Minibinder variants against an L,D-transpeptidase domain

The binder covers a surface of loops and a short helical stretch, where arginines lie alongside aromatic and aliphatic side chains. This surface belongs to an L,D-TPase catalytic domain-containing protein from Pseudomonadota.

Target sequence: MKYWLYTSLFLALIFSFRSYANSDIWILIDTLEQRLSVMRGDKAQLAFNNIAIGRYGASSSRMKGDNQTPLGSFQISWIKQHHRYYRFFGVDFPNQEAADLALAEKRISRQAWLSITKAIESSRLPPQDTPLGGYIGIHGIGRGDRTVHARFNWTNGCVALTNAQIDELSSWIKIGTKVVIR

Starting 93-residue minibinder: SREPLEAFAKLAIKLAREALANPNMPEAEREKYAEEVAKAFKKAFDSFLEEGETKERIFKLLDSYQIFLDILSGDASEDKLRELIRKLEDLLQ

Here is the predicted structure of the unmutated complex.
């Protein structure tokens, strides 16, 4: 009886410690250096070089179909373990900052802005079908060519890693992990 | 020259049509199609780099390969096949 109580408390503490340690992990994507870093606080735990981004670079003003990676702060919101691009870690783009800027610049309607805002206020995935687009994430190359990946930004807006790199990344991230693209 | 591009285009269109026509294609057959087209793509891509092709043409070649992979993965439609054919025919001009 007494040992069971201590065992349960010890397992709960271990679980809490694991949860705390993982909750301070965040992902920094540097679009100029083309590097993805797994961060704890301000310290890189590891880094992947030669990532690929959207073929036309990165922007705070990306729109559906412009092949730009959105700058900003996001969270991992969905995960596909079996994907054409091998593994896919989706983020909650569009975020509030993207929607606000798009409304101010008249790139989306007030109704589209409201639908994004209401989803965010409810902690739900924003609509993926507004003029800002969606289905943005971090993924592998699947059956893609490694030479193309090494030489070109080739995505439609996602951040691509090699299949080996996305496997290594997967052990660090979970739903809710912060992702900063700059 | 044009030989690597022509070989890639012919093979990609042929195998994309077969994949679209056979949505129940076994995974082993899909893997074979992917391997064959990847080899032809690499030769075309290397030829484009060696010949100093424009970025626009390189991305069109890349788009063609990506559309083929989409069709092969089961995200297939007649619209995607028409897009594939259009891009490859434009490259071959």

All the complexes are modelled, and every binding outcome is a prediction rather than a measurement. At the start, the binder's second and third helices lay hydrophobic side chains against target V148 and F152, while their acidic residues pair with target R55, R84 and R143. Each round mutates the working design, the best so far, and is judged against it.

1. A19K scores above the start and becomes the working design. Neither side chain at this helix 1 position holds a target contact. Elsewhere, binder E27, A34 and Y65 lose their interactions with target R143, so the contacts do not explain the gain.

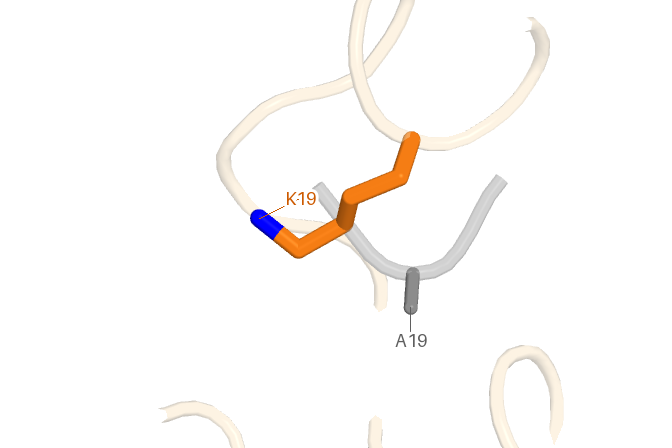
A19K, with the old side chain gray and the new one orange; target residues, blue in close-ups, are too distant to appear here. Throughout, dashed lines are the polar contacts of just the one model drawn; the text goes by what most predictions agree on, which may be fewer bonds.

2. D46L/K55R makes predicted binding much stronger, and both mutations are kept. Position 46, on helix 2, only grazes target T147 either way. On helix 3, K55 had no steady partner, whereas the new arginine hydrogen-bonds to the backbone of the target's own R55. That bond plausibly helps, though the two mutations are not tested separately.

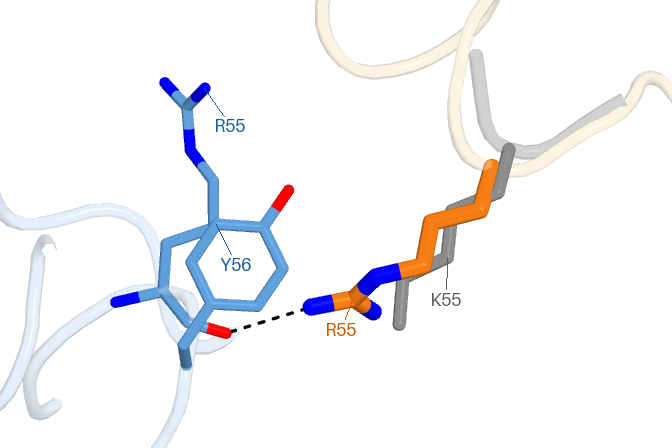
K55R beside target R55 and Y56.

3. F41Y/F45L is predicted to destabilize the complex greatly and is dropped. On helix 2, Y41 still lies against target D145 but loses V148, while L45 keeps target T147 and V148 but loses F152. Binder L72 also leaves target R143. An added hydroxyl and a smaller side chain may each fit this hydrophobic patch less well.

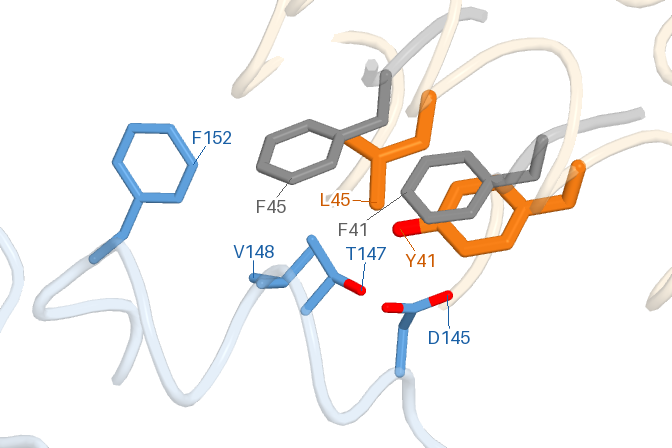
F41Y/F45L with target D145, T147, V148 and F152.

4. With F41H, predicted binding is weaker, so phenylalanine stays. Like tyrosine, histidine touches target D145 but not V148, suggesting that the valine needs a fully nonpolar partner. Binder K42 also loses its salt bridge to target D145 and hydrogen bond to T147, and binder L72 comes off target R143.

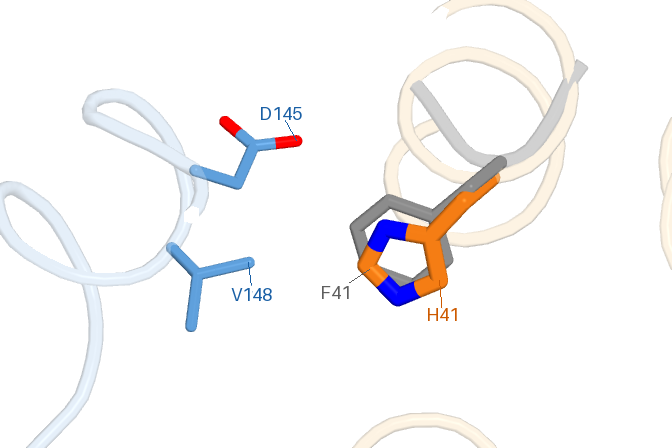
F41H next to target D145 and V148.

5. I58N/D63W scores far below the working design and is set aside. The variant cannot be placed reliably, so its contacts are unknown. On helix 3, I58 had rested on target F152 and D63 had paired with target R55; giving up either the hydrophobic side chain or the charge could be costly.

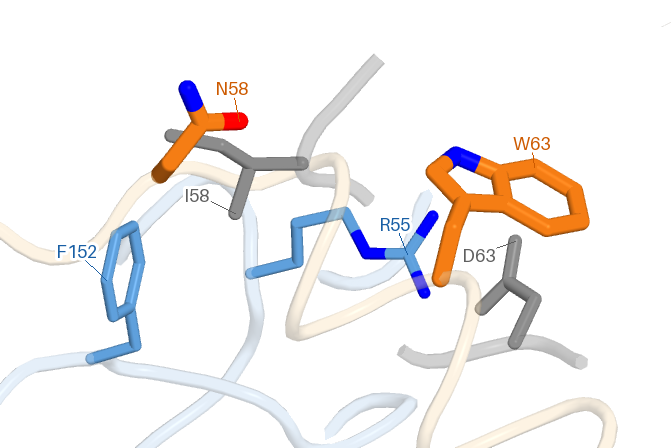
I58N/D63W laid onto the working design's pose, with target R55 and F152.

6. F59L/D70Q is much less likely to bind, by the model, and is discarded. No convincing binding orientation emerges. The mutations remove from helix 3 a ring that lay against target R55 and F152 and a carboxylate that paired with target R84, and their effects cannot be separated.

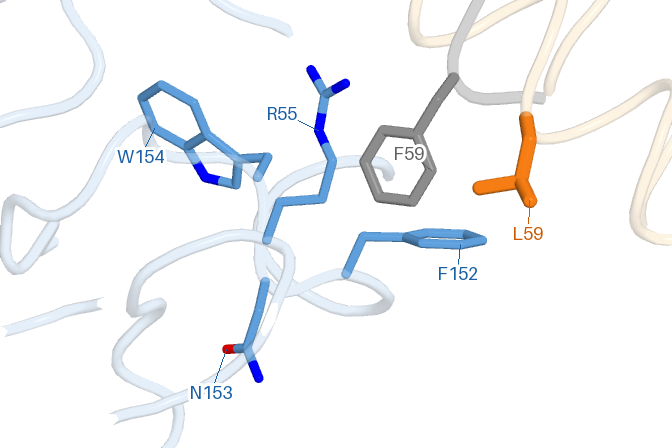
F59L overlaid on the working design's pose, near target R55, F152, N153 and W154.

7. D63E leaves predicted binding much weaker, and aspartate is retained. Glutamate still forms the salt bridge with target R55, although binder L72 loses contact with target R143. Perhaps the extra methylene strains the fit, but the contacts hardly account for so large a drop.

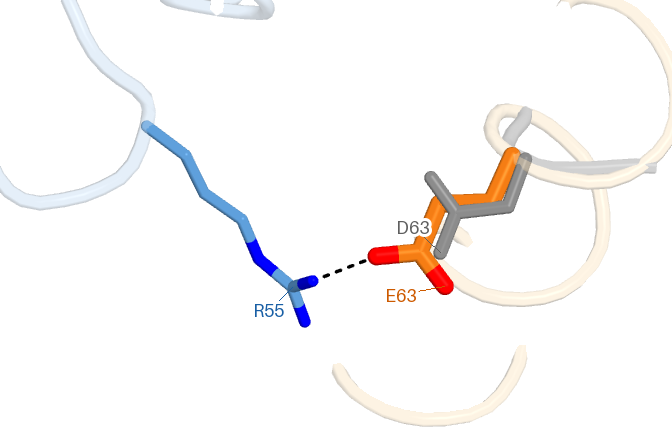
D63E with target R55.

8. L62I/D79E is predicted to stabilize the complex greatly, and both mutations join the working design. On helix 3, L62 touched target V148, and I62 reaches F152 as well. Binder F59 and Q66 now meet target W154, and binder L69 meets target R84, while binder L72 leaves target R143. Position 79, on helix 4, has no steady contact before or after, so better seating by the β-branched isoleucine is the likelier explanation, though it is not isolated.

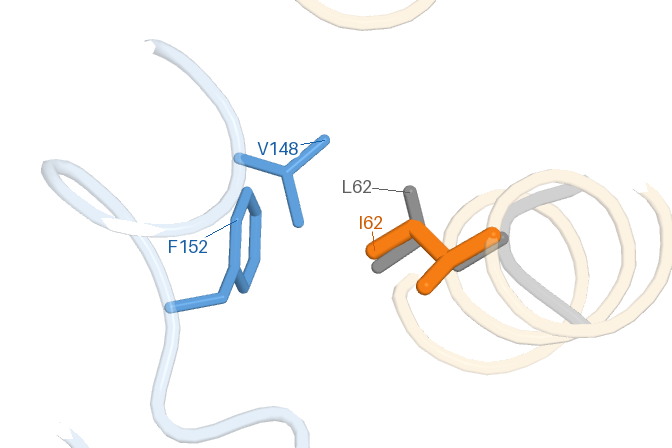
L62I beside target V148 and F152.

9. Q66K scores below the working design and is not kept. The helix 3 glutamine hydrogen-bonded to target R84 and leaned on W154. Lysine stays against target W154 and hydrogen-bonds to its backbone and to N156, but abandons R84 and brings a positive charge near target R55. Binder L69 and S73 lose target R84 too. Repulsion and these losses probably outweigh the new bonds.

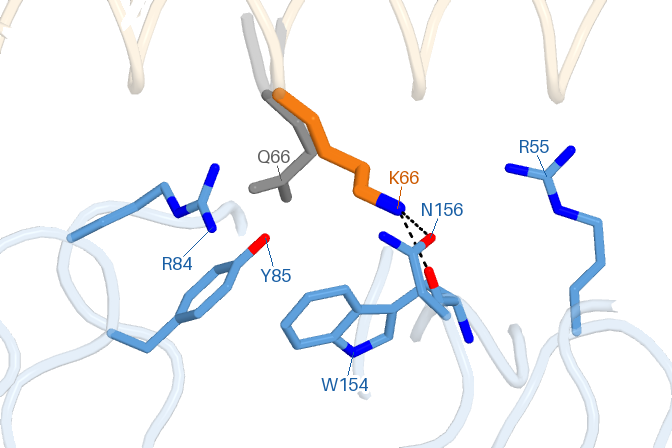
Q66K among target R55, R84, Y85, W154 and N156.

10. For E31D/F59S, predicted binding is far weaker, and the working design stands. On helix 2, D31 lacks the glutamate's salt bridge to target R143. S59 still touches target R55 but loses F152 and W154, presumably for want of a ring. Binder F45 and L49 pick up target R151, and binder R55 meets target Y56, but L49 leaves target F152 and binder Q66 loses its bonds to target R84.

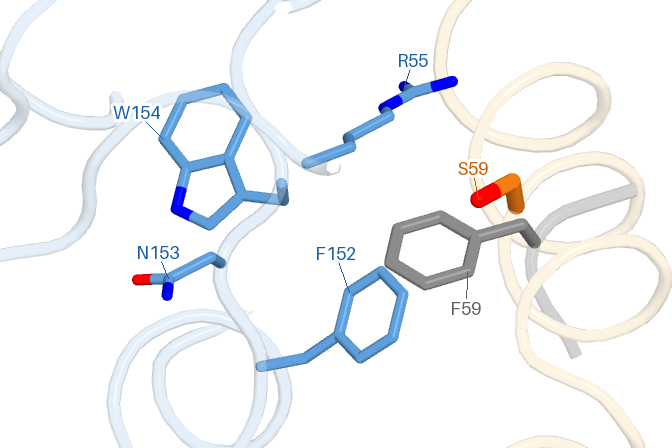
F59S with target R55, F152, N153 and W154.

11. E31R/L49F is far less likely to bind, by the model, and is dropped. The binder sits differently: position 49, on helix 2, exchanges target F152 for Q96, E97 and D100, and R31 has no steady partner. Reversing the charge that paired with target R143 could disfavor the original placement, as could the bulkier ring.

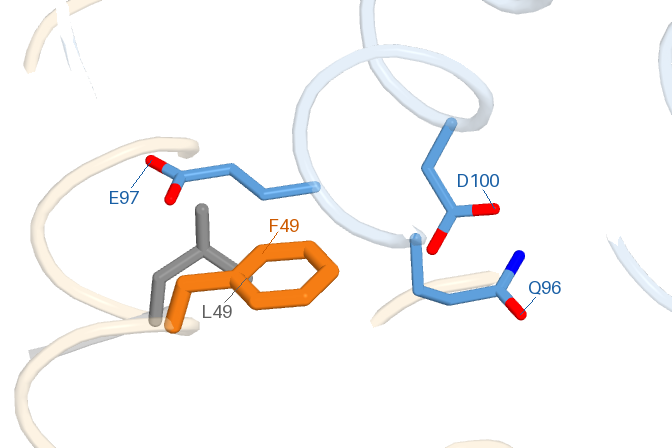
L49F with target Q96, E97 and D100, the old binder laid onto the new pose.

12. F41K/I62T scores far below the working design, which is unchanged. The model finds no dependable arrangement for the complex. F41 and I62 both covered target V148, and also touched D145 and F152 respectively; a charged chain and a small polar one are probably poor substitutes on this largely nonpolar surface.

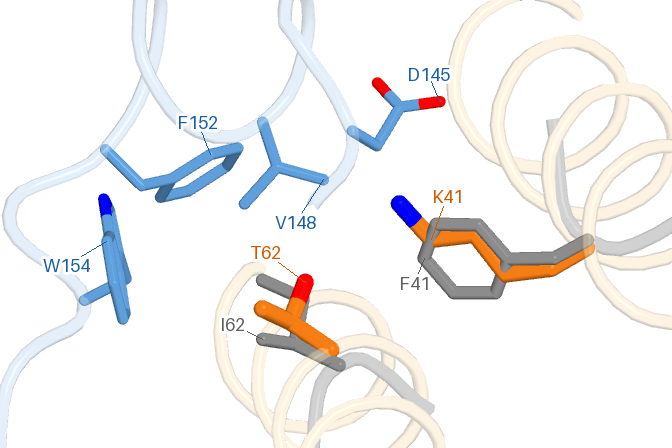
F41K/I62T superimposed on the working design's pose, with target D145, V148, F152 and W154.

13. D63S/Q66F is predicted to destabilize the complex severely and is rejected. Serine loses the salt bridge to target R55, and binder R55 now lies near that like charge. F66 keeps the contact with target W154 and the backbone hydrogen bond to R84, but lacks glutamine's side-chain bond; binder S73 also leaves target R84. Both target arginines appear less well satisfied.

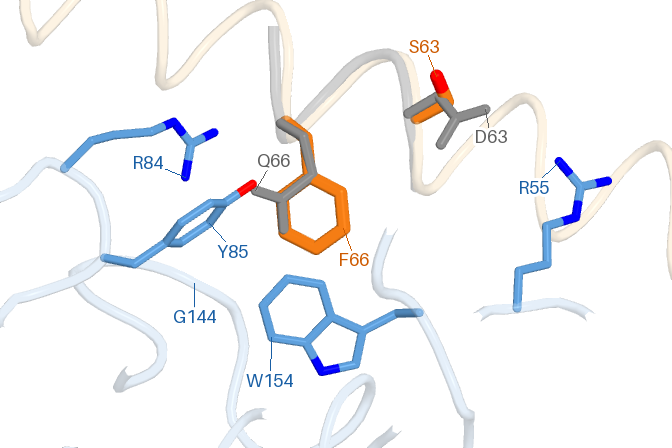
D63S/Q66F among target R55, R84, Y85, G144 and W154.

14. F41R/D70N gives much weaker predicted binding and goes no further. Its position on the target is uncertain. Judging from the old contacts, arginine would bring charge against target V148, even with D145 nearby, and neutral asparagine cannot keep the salt bridge to target R84.

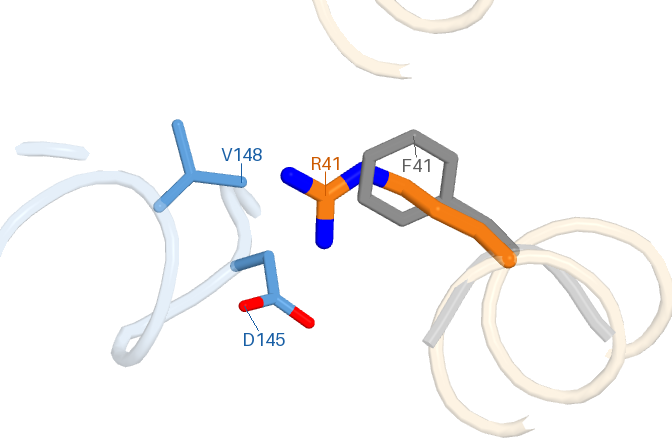
F41R laid onto the working design's pose, beside target D145 and V148.

15. E31D/F59D scores far below the working design and is not adopted. The binder shifts, and this time D31 keeps the salt bridge to target R143. D59 trades target F152 and W154 for a salt bridge and backbone hydrogen bond with target R55, plus packing and a hydrogen bond with Y56. Binder F48 and L61 replace L49 on target F152, binder F41 leaves target D145, and binder R55 swaps its backbone bond for contact with target Y56. The new polar interactions apparently cannot make up for the original fit.

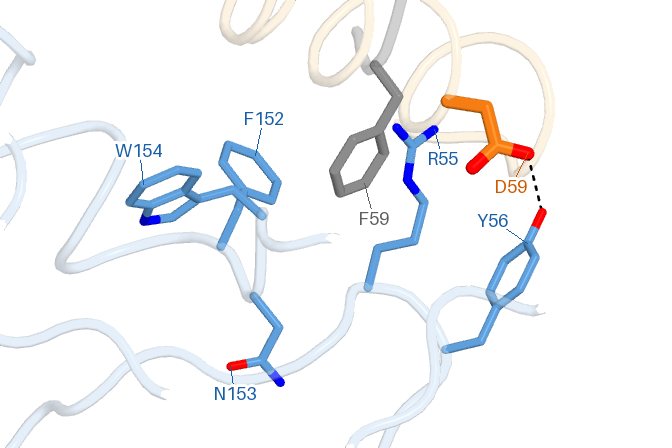
F59D with target R55, Y56, F152, N153 and W154.

16. R55E/F59I is less likely to bind, by the model, so neither mutation is kept. E55 loses the hydrogen bond to the backbone of target R55. I59 still touches that arginine but misses target F152 and W154, suggesting that hydrophobicity without the ring's reach is insufficient.

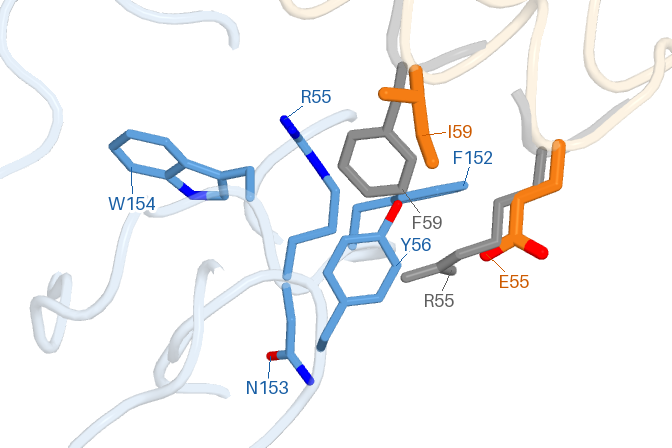
R55E/F59I near target R55, Y56, F152, N153 and W154.

17. With Y65D/L69F, predicted binding is far weaker, and the working design stays. The binder has no trustworthy placement. On helix 3, Y65 had only brushed target R143, G144 and D145, while L69 lay against target R84 and R143. Aspartate might repel target D145, or phenylalanine might crowd the arginines.

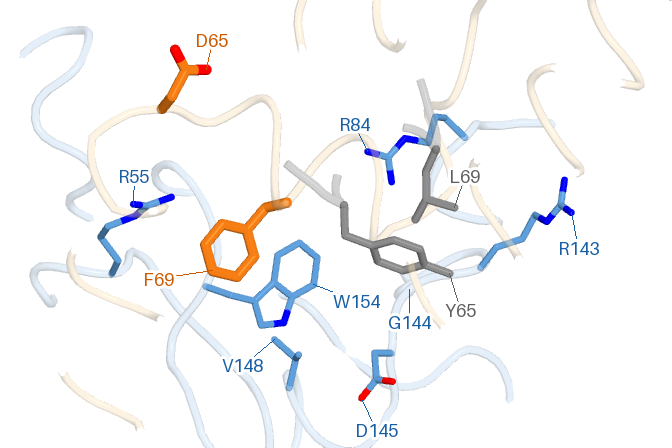
Y65D/L69F overlaid on the working design's pose, with nearby target residues including R84, R143, G144 and D145.

The best design overall comes from round 8 and carries A19K/D46L/K55R/L62I/D79E. It scores far above the start, and its interface is modelled with confidence.

Final sequence: SREPLEAFAKLAIKLAREKLANPNMPEAEREKYAEEVAKAFKKAFLSFLEEGETRERIFKLIDSYQIFLDILSGDASEEKLRELIRKLEDLLQ

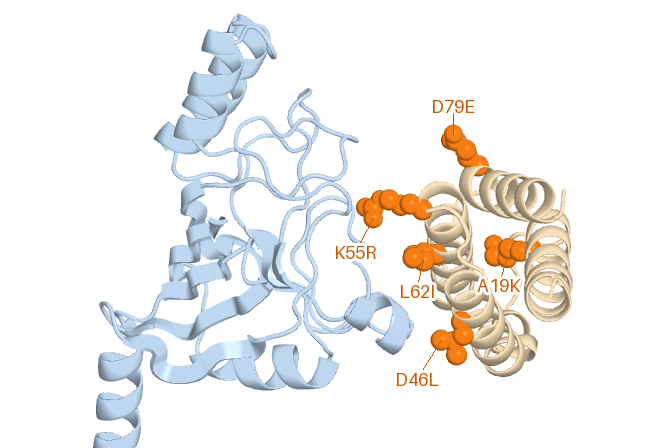
The whole final complex, with the target pale blue, the binder pale orange and side chains that differ from the start as orange spheres.

The predictions favor a closely fitted nonpolar center over target V148, F152 and W154: phenylalanines at binder positions 41, 45 and 59, supported by L49, I58 and I62. Around it, they favor acidic partners for the target's arginines, with binder E31 facing R143, D63 facing R55 and D70 facing R84. Binder Q66 and R55 add hydrogen bonds, binder K42 pairs with target D145, and binder L69 rests against target R84 and R143.

Single mutations give the clearest warnings: avoid histidine at binder position 41, lysine at 66 and even the longer glutamate at 63. Paired mutations argue, less directly, against shrinking the central side chains, making them polar, or neutralizing or reversing the surrounding acidic charges.